Researcher: The target is the flagellar biosynthesis protein FlgN from Neptuniibacter, possibly just one domain of it: MTEQQLTELNTLLEQGILLLESLNSIYDKELEALSSKDLDRLSDTTQEKMALLNRFHDFTLERVELLKSFGYNTEIGDYGLPDAVEENPSQRVTAEHYVVIKQHLKELQQKNKRNEQAIHRSQQNVTQLLAIVRGHKKQDQLYNKAGSSGLYKAQNRIGKA

The starting binder is a nanobody, numbered sequentially rather than by an antibody scheme: QVQLVETGGGLVQAGGSLRLSCAASGRFFVLFIMAWFRQAPGTEREFVALITGNGRTIYADSVKGRFVISRDNDKNMAYLQMNSLKSEDTAIYYCGAREGFLLSGYDDEDKYDYWGQGTQVTVSS

Computed backbone of the complex, before any changes:
Amino acid sequence: MTEQQLTELNTLLEQGILLLESLNSIYDKELEALSSKDLDRLSDTTQEKMALLNRFHDFTLERVELLKSFGYNTEIGDYGLPDAVEENPSQRVTAEHYVVIKQHLKELQQKNKRNEQAIHRSQQNVTQLLAIVRGHKKQDQLYNKAGSSGLYKAQNRIGKA
Amino acid sequence: QVQLVETGGGLVQAGGSLRLSCAASGRFFVLFIMAWFRQAPGTEREFVALITGNGRTIYADSVKGRFVISRDNDKNMAYLQMNSLKSEDTAIYYCGAREGFLLSGYDDEDKYDYWGQGTQVTVSS
Repeated sequence: MTEQQLTELNTLLEQGILLLESLNSIYDKELEALSSKDLDRLSDTTQEKMALLNRFHDFTLERVELLKSFGYNTEIGDYGLPDAVEENPSQRVTAEHYVVIKQHLKELQQKNKRNEQAIHRSQQNVTQLLAIVRGHKKQDQLYNKAGSSGLYKAQNRIGKA
Repeated sequence: QVQLVETGGGLVQAGGSLRLSCAASGRFFVLFIMAWFRQAPGTEREFVALITGNGRTIYADSVKGRFVISRDNDKNMAYLQMNSLKSEDTAIYYCGAREGFLLSGYDDEDKYDYWGQGTQVTVSS
């Protein structure tokens, strides 16, 4: 990979890291909105989360297309870097970026599970209250499945190496 | 969606300096690549400079060494410091923003999703 190609790749990866940092922040805001029971904040936060997840999907596709333009035959989740031990500073920077990306993805997966559990507990409390009022327990669950599946798809596109 | 507003244009003597500002409204400013383009009468809009969210820059050869692009992600601002101005720098200067992650087409105005209204810079001899 040439120095110019590495510069283009590193620029893309740095933009991806900024995106993942924004996603990490939005998942914390989602938990705050859930805890405060502020439905307007939750709706706004969910819309922002979905927009960032869509942009992350685009990031994964653009990374693959960039590597293909350099002559690498890569899949989503493949970084396409040689395993050679080199002292080239640009190649070391690229490897460091992938480490940071993997760390953010792991954090996001944990935060997504945390937030799904918080939503599930809130739904169980409402369901139990309704069952008491009506004299029996019902298996009603309300959850927006689209929000949780978006992170899972993005993880599959980047996390495979 | 993003709205961009340029300020700081005006009349300046050759050799002088101006600083242009671009205020951005909207969400996730740090994720946009910000750029300045310019258009002199009778010409097409031409690339001047860009800056990525983490501070990588590209300059047109005609302004390299004289102009400095910068951004303040906390204030949603981008800036163009123009030094050693020449009469050929006279143009309307436009702030642009693009969402993508690739720098290919950085000098192609059609790759930018949002534009300001422009600010006039006039350099007198």

How does it sit?

Modeller: All structures and binding effects here are computed, not measured. The nanobody lies against the target's helices. In CDR1, Arg27 and Phe28 meet target Glu48, and Leu31 rests on target Leu18, Leu19 and Arg55. In CDR2, Asn54 and Arg56 engage target Glu14. In CDR3, Phe101 nestles among target Leu12, Gln15, Leu19, Asp58, Phe59 and Glu62. This design is the first template, the best so far against which each candidate is compared.

Researcher: What about replacing arginine 27 to lysine and phenylalanine 101 to tryptophan?

Modeller: The calculation strongly disfavors the pair and finds no reliable pose. Lysine keeps the charge that pairs with target Glu48 but has less reach, while tryptophan enlarges a well-surrounded ring. Either could be responsible.

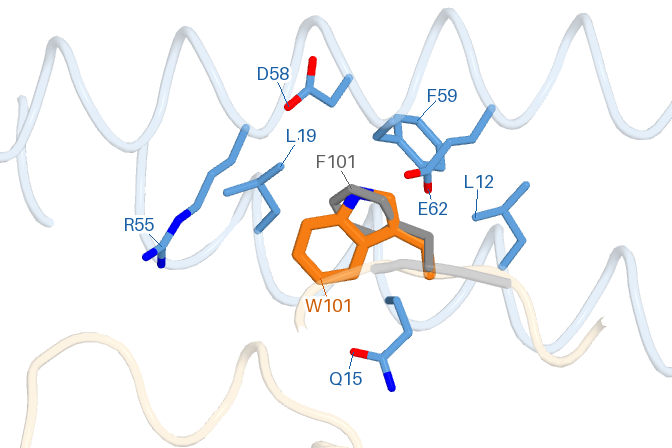
Phenylalanine 101 to tryptophan near target Leu12, Leu19 and Phe59, with the old side chain gray, the new one orange and target residues blue. Only one of the repeated predictions is pictured each time, with dashes for its possible hydrogen bonds; the text goes by what most predictions agree on, which may be fewer bonds.

Researcher: And leucine 31 to arginine, in CDR1?

Modeller: Predicted affinity decreases sharply, and the placement becomes uncertain. A positive charge probably suits neither the target's greasy Leu18 and Leu19 nor its positive Arg55.

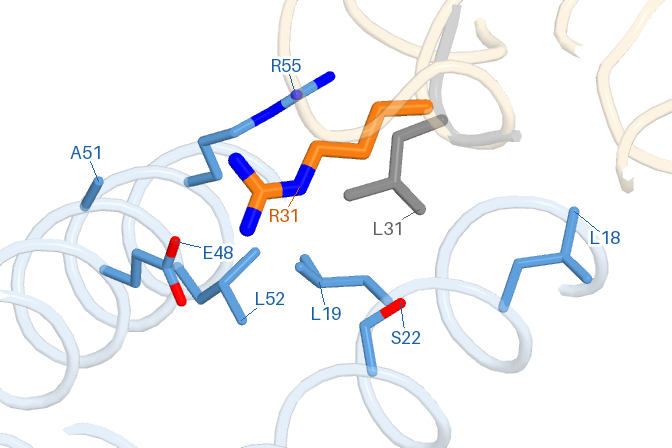
Leucine 31 to arginine, laid onto the template's pose, near target Leu18, Leu19 and Arg55.

Researcher: Valine 30 to tyrosine, with glycine 100 to tyrosine?

Modeller: Predicted affinity is essentially unchanged, so the template stays. Position 30 trades packing on target Leu18 for a hydrogen bond to target Ser22. Glycine only grazes target Gln15, whereas Tyr100 reaches target Glu62 and Glu65. However, binder Arg27 loses its salt bridge, so gains and losses may cancel.

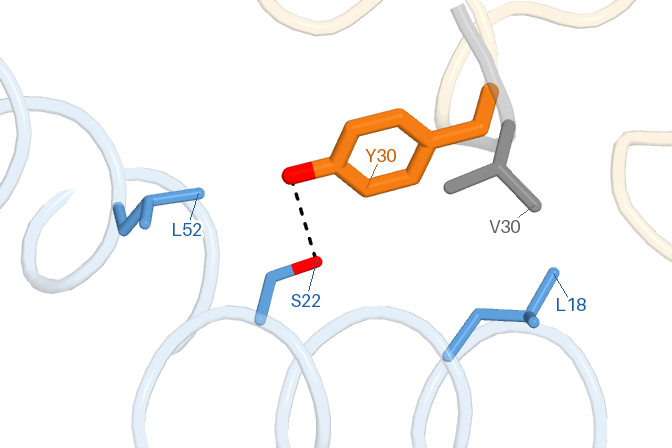
Valine 30 to tyrosine beside target Leu18, Ser22 and Leu52.

Researcher: Suppose we take glycine 100 to leucine and phenylalanine 101 to leucine.

Modeller: That candidate is far less likely to bind, by the model, and has no dependable pose. It removes both a flexible CDR3 glycine and the broad ring against target Leu12 and Phe59, so the effects cannot be separated.

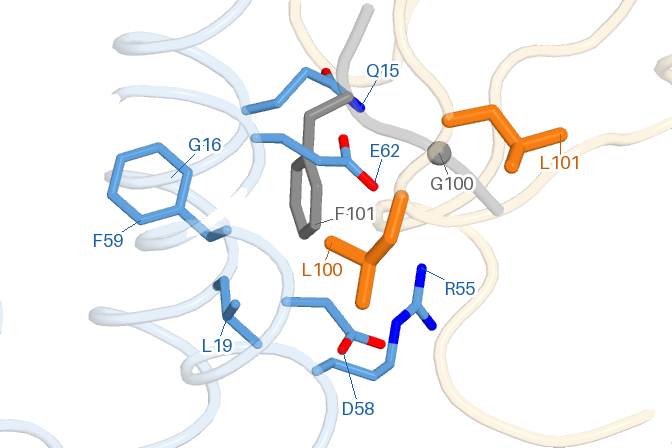
Glycine 100 and phenylalanine 101 to leucine, laid onto the template's pose, near target Gln15, Phe59 and Glu62.

Researcher: How does arginine 56 to tryptophan fare?

Modeller: It is heavily disfavored by the calculation, with no trustworthy placement. The arginine hydrogen-bonds to target Thr11 and forms a salt bridge with target Glu14. A neutral ring cannot supply that charge pairing, which may explain the drop.

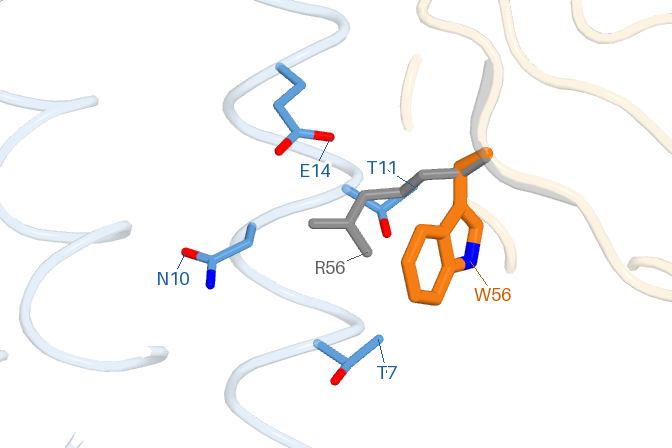
Arginine 56 to tryptophan, laid onto the template's pose, near target Thr11 and Glu14.

Researcher: Next, phenylalanine 101 to tryptophan with serine 104 to arginine.

Modeller: Predicted affinity increases, and this becomes the template. Serine has no lasting contact, but Arg104 forms a salt bridge with target Glu8 and a hydrogen bond to target Ser69. Trp101 keeps most of the old ring's neighbors, exchanging target Asp58 for Arg55. Neither replacement earns sole credit, though tryptophan is evidently acceptable in this company.

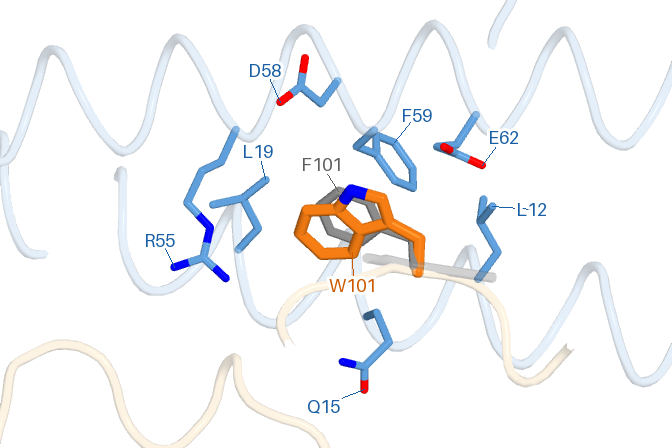
Phenylalanine 101 to tryptophan among target Leu12, Gln15, Leu19 and Phe59.

Researcher: In CDR2, glycine 53 to glutamine and asparagine 54 to alanine?

Modeller: The model makes binding much less likely and cannot settle on a pose. Alanine lacks the amide that hydrogen-bonds to target Glu14, and glutamine may crowd target Gln15 and Leu18, which the glycine just brushes.

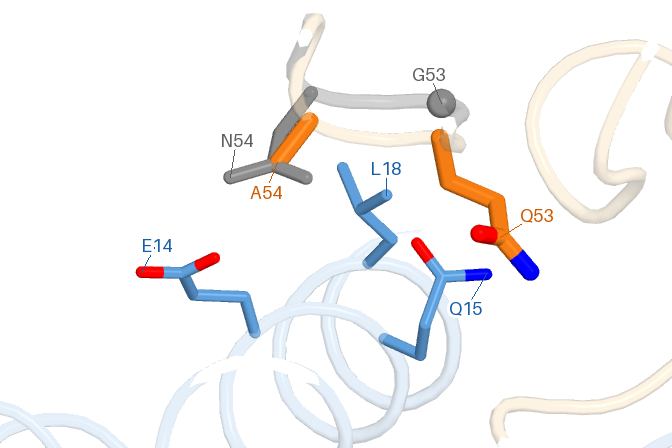
Glycine 53 to glutamine and asparagine 54 to alanine, laid onto the template's pose, near target Glu14, Gln15 and Leu18.

Researcher: What does glutamate 99 to leucine do?

Modeller: Predicted affinity decreases. Leucine still leans on target Arg55 but cannot form the glutamate's salt bridge, suggesting that packing alone serves this charged partner less well.

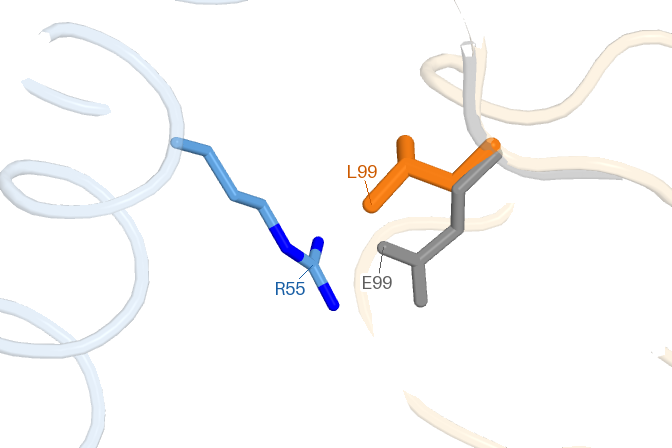
Glutamate 99 to leucine beside target Arg55.

Researcher: And glutamate 99 to isoleucine, with leucine 103 to isoleucine?

Modeller: This pair is strongly disfavored by the calculation, leaving the pose unresolved. The charge facing target Arg55 goes again, and branching next to the backbone may strain CDR3, including where Leu103 meets target Thr11.

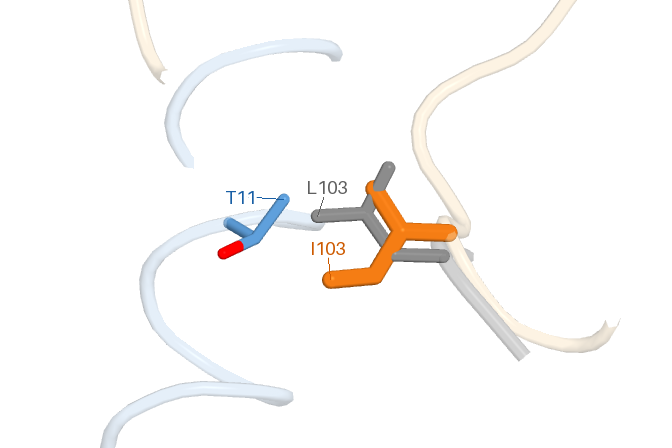
Leucine 103 to isoleucine, laid onto the template's pose, beside target Thr11.

Researcher: Take phenylalanine 28 to tryptophan and tryptophan 101 to glutamate.

Modeller: Predicted affinity falls steeply, with no credible pose. Glutamate puts a charge where a ring covers target Leu12, Leu19 and Phe59, close to acidic target Glu62. That looks costly, but the larger ring at 28 could also fit poorly against target Leu52.

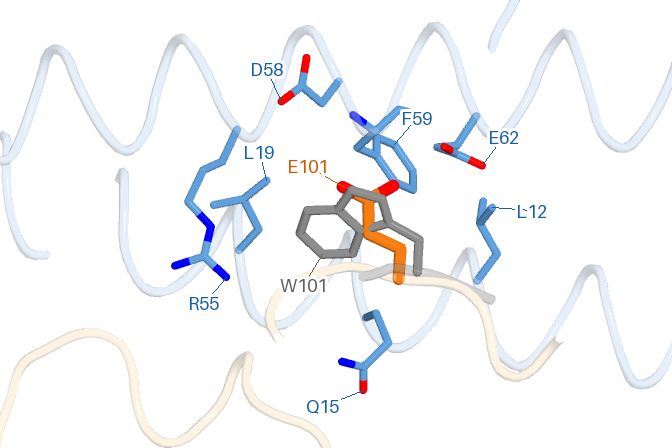
Tryptophan 101 to glutamate, laid onto the template's pose, near target Leu12, Phe59 and Glu62.

Researcher: Threonine 52 to methionine, together with leucine 103 to phenylalanine?

Modeller: The candidate is more likely to bind, by the model, and both replacements enter the template. Threonine hardly reaches target Gln15, while the longer methionine packs against target Thr11. Position 103 moves from target Thr11 to spread over Gln4, Thr7 and Glu8. Binder Trp101 shifts toward target Glu8 and Thr11, leaving Leu19. Wider coverage of this helical stretch may be the joint benefit.

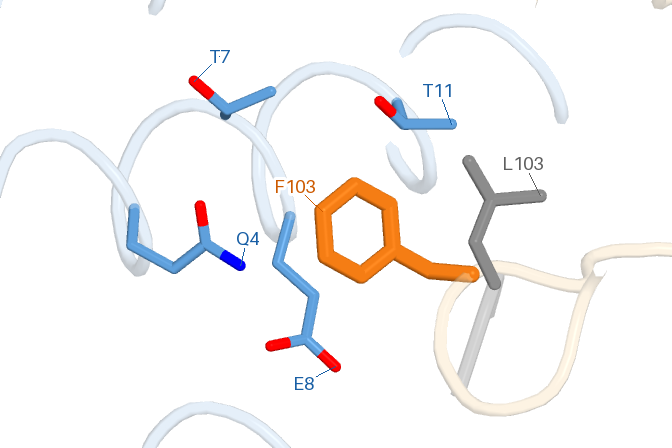
Leucine 103 to phenylalanine near target Gln4, Thr7, Glu8 and Thr11.

Researcher: What about glycine 53 to leucine?

Modeller: The calculation disfavors it by a wide margin and yields no firm placement. The glycine lies just off target Leu18. As with glutamine, there may be no room for a side chain, or the turn may need glycine's flexibility.

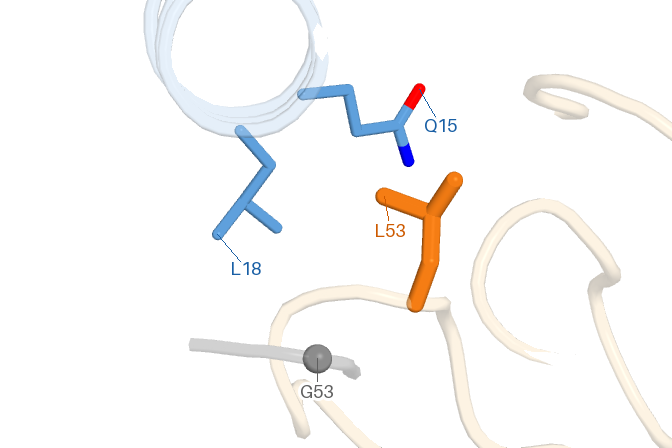
Glycine 53 to leucine near target Gln15 and Leu18.

Researcher: Glycine 100 to leucine, by itself?

Modeller: There is a large decrease in predicted affinity. Leucine reaches target Glu62, but binder Trp101 loses target Glu8 and Leu66, and binder Phe103 loses target Gln4. The loop seems to shift. Size alone is an incomplete explanation, since tyrosine is tolerated in an earlier pairing.

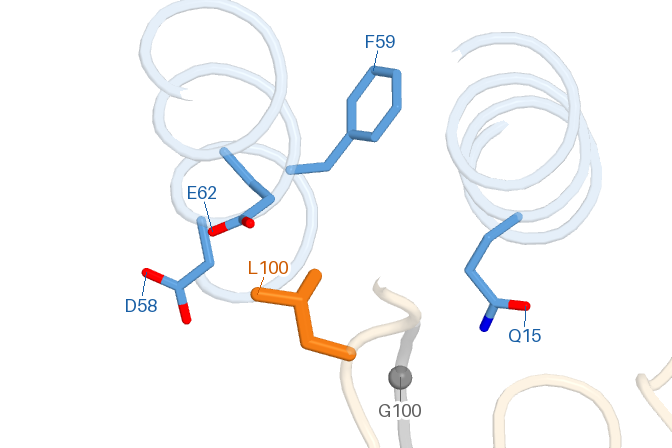
Glycine 100 to leucine near target Gln15, Phe59 and Glu62.

Researcher: Phenylalanine 28 to aspartate, with glycine 100 to serine?

Modeller: Binding becomes far less likely, by the model. Aspartate gives up the ring's packing on target Glu48 and Leu52 and probably repels that glutamate. Ser100 gains a hydrogen bond to target Glu62, but binder Trp101 slips off target Glu8, Thr11 and Leu66.

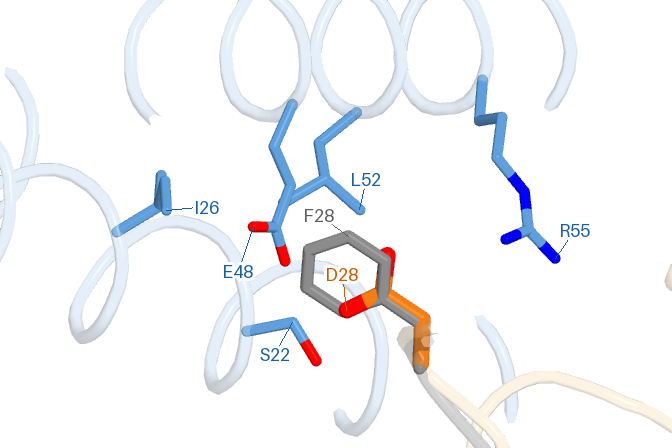
Phenylalanine 28 to aspartate near target Glu48 and Leu52.

Researcher: Now phenylalanine 103 to leucine and arginine 104 to proline.

Modeller: Predicted affinity drops greatly, and no convincing pose remains. The pair removes both the ring and the salt bridge at target Glu8, and proline may also distort the loop.

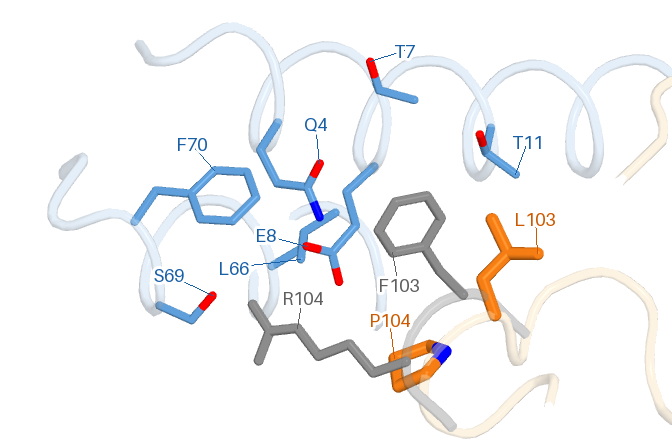
Phenylalanine 103 to leucine and arginine 104 to proline, laid onto the template's pose, near target Gln4, Thr7 and Glu8.

Researcher: How about leucine 102 to alanine?

Modeller: It is favored by the calculation and becomes the template. Neither side chain keeps a steady hold on the target. Binder Leu31 regains target Arg55, binder Glu99 swaps its salt bridge to that residue for a backbone hydrogen bond, and binder Trp101 leaves target Glu8 and Leu12. These contacts do not clearly explain the gain; perhaps the loop settles more easily.

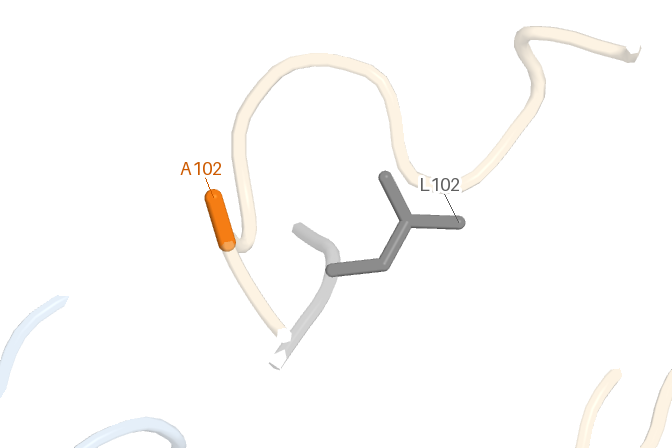
Leucine 102 to alanine, with no target residue close enough to be drawn.

Researcher: Methionine 52 to leucine, plus lysine 111 to glutamate?

Modeller: The model rates this much less likely to bind and leaves its position in doubt. Branched leucine may not match methionine's fit against target Thr11. Lys111, in CDR3, has no stable target contact, so any effect of reversing its charge would probably be indirect.

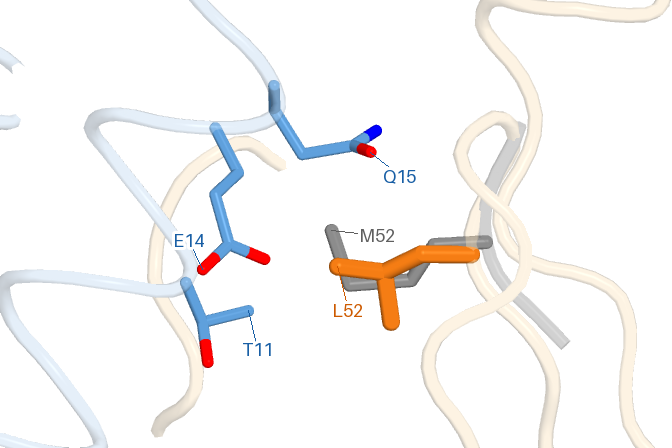
Methionine 52 to leucine near target Thr11, Glu14 and Gln15.

Researcher: And phenylalanine 28 to leucine with arginine 56 to tyrosine?

Modeller: Predicted affinity decreases substantially. Leu28 keeps the ring's partners, target Glu48 and Leu52. Tyr56 packs on target Thr7 and Thr11 but loses the salt bridge to Glu14, and binder Leu31 and Glu99 lose backbone hydrogen bonds. The missing charge is a plausible cause, consistent with tryptophan at 56.

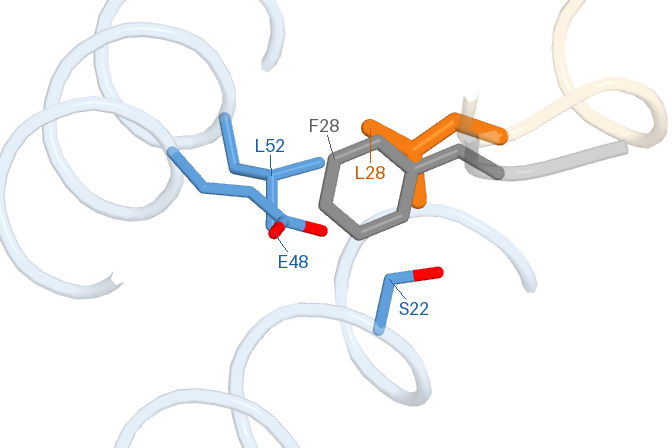
Phenylalanine 28 to leucine near target Ser22, Glu48 and Leu52.

Researcher: Which design is best overall?

Modeller: The one carrying Met52, Trp101, Ala102, Phe103 and Arg104. Its modelled interface is confident, and its predicted affinity is far above the start's. Its sequence is: QVQLVETGGGLVQAGGSLRLSCAASGRFFVLFIMAWFRQAPGTEREFVALIMGNGRTIYADSVKGRFVISRDNDKNMAYLQMNSLKSEDTAIYYCGAREGWAFRGYDDEDKYDYWGQGTQVTVSS

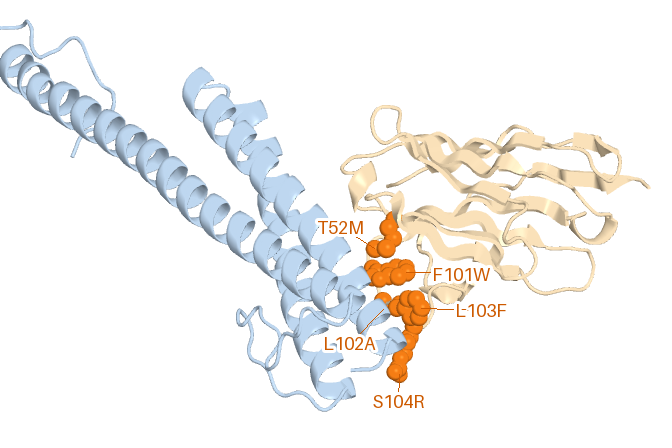
The final complex, with the target pale blue, the binder pale orange and side chains that differ from the start as orange spheres.

Researcher: What does this target want from a binder?

Modeller: The predictions favor charges matched to its exposed helical surface: binder Arg56 at target Glu14, Arg104 at target Glu8, Arg27 near target Glu48, and Glu99 beside target Arg55, although that last pair need not form a salt bridge.

They also favor hydrophobic packing, with binder Leu31 on target Leu18 and Leu19, Phe28 on target Leu52, and Met52, Trp101 and Phe103 along the target stretch from Thr7 to Gln15. Many of these preferences rest on paired replacements, so individual contributions remain uncertain.

Position 102 does better with alanine than leucine, and glycine is the safest choice at 53 and 100. The predictions argue against charges at 28, 31 or 101, and against trading the charges at 56 and 99 for neutral bulk.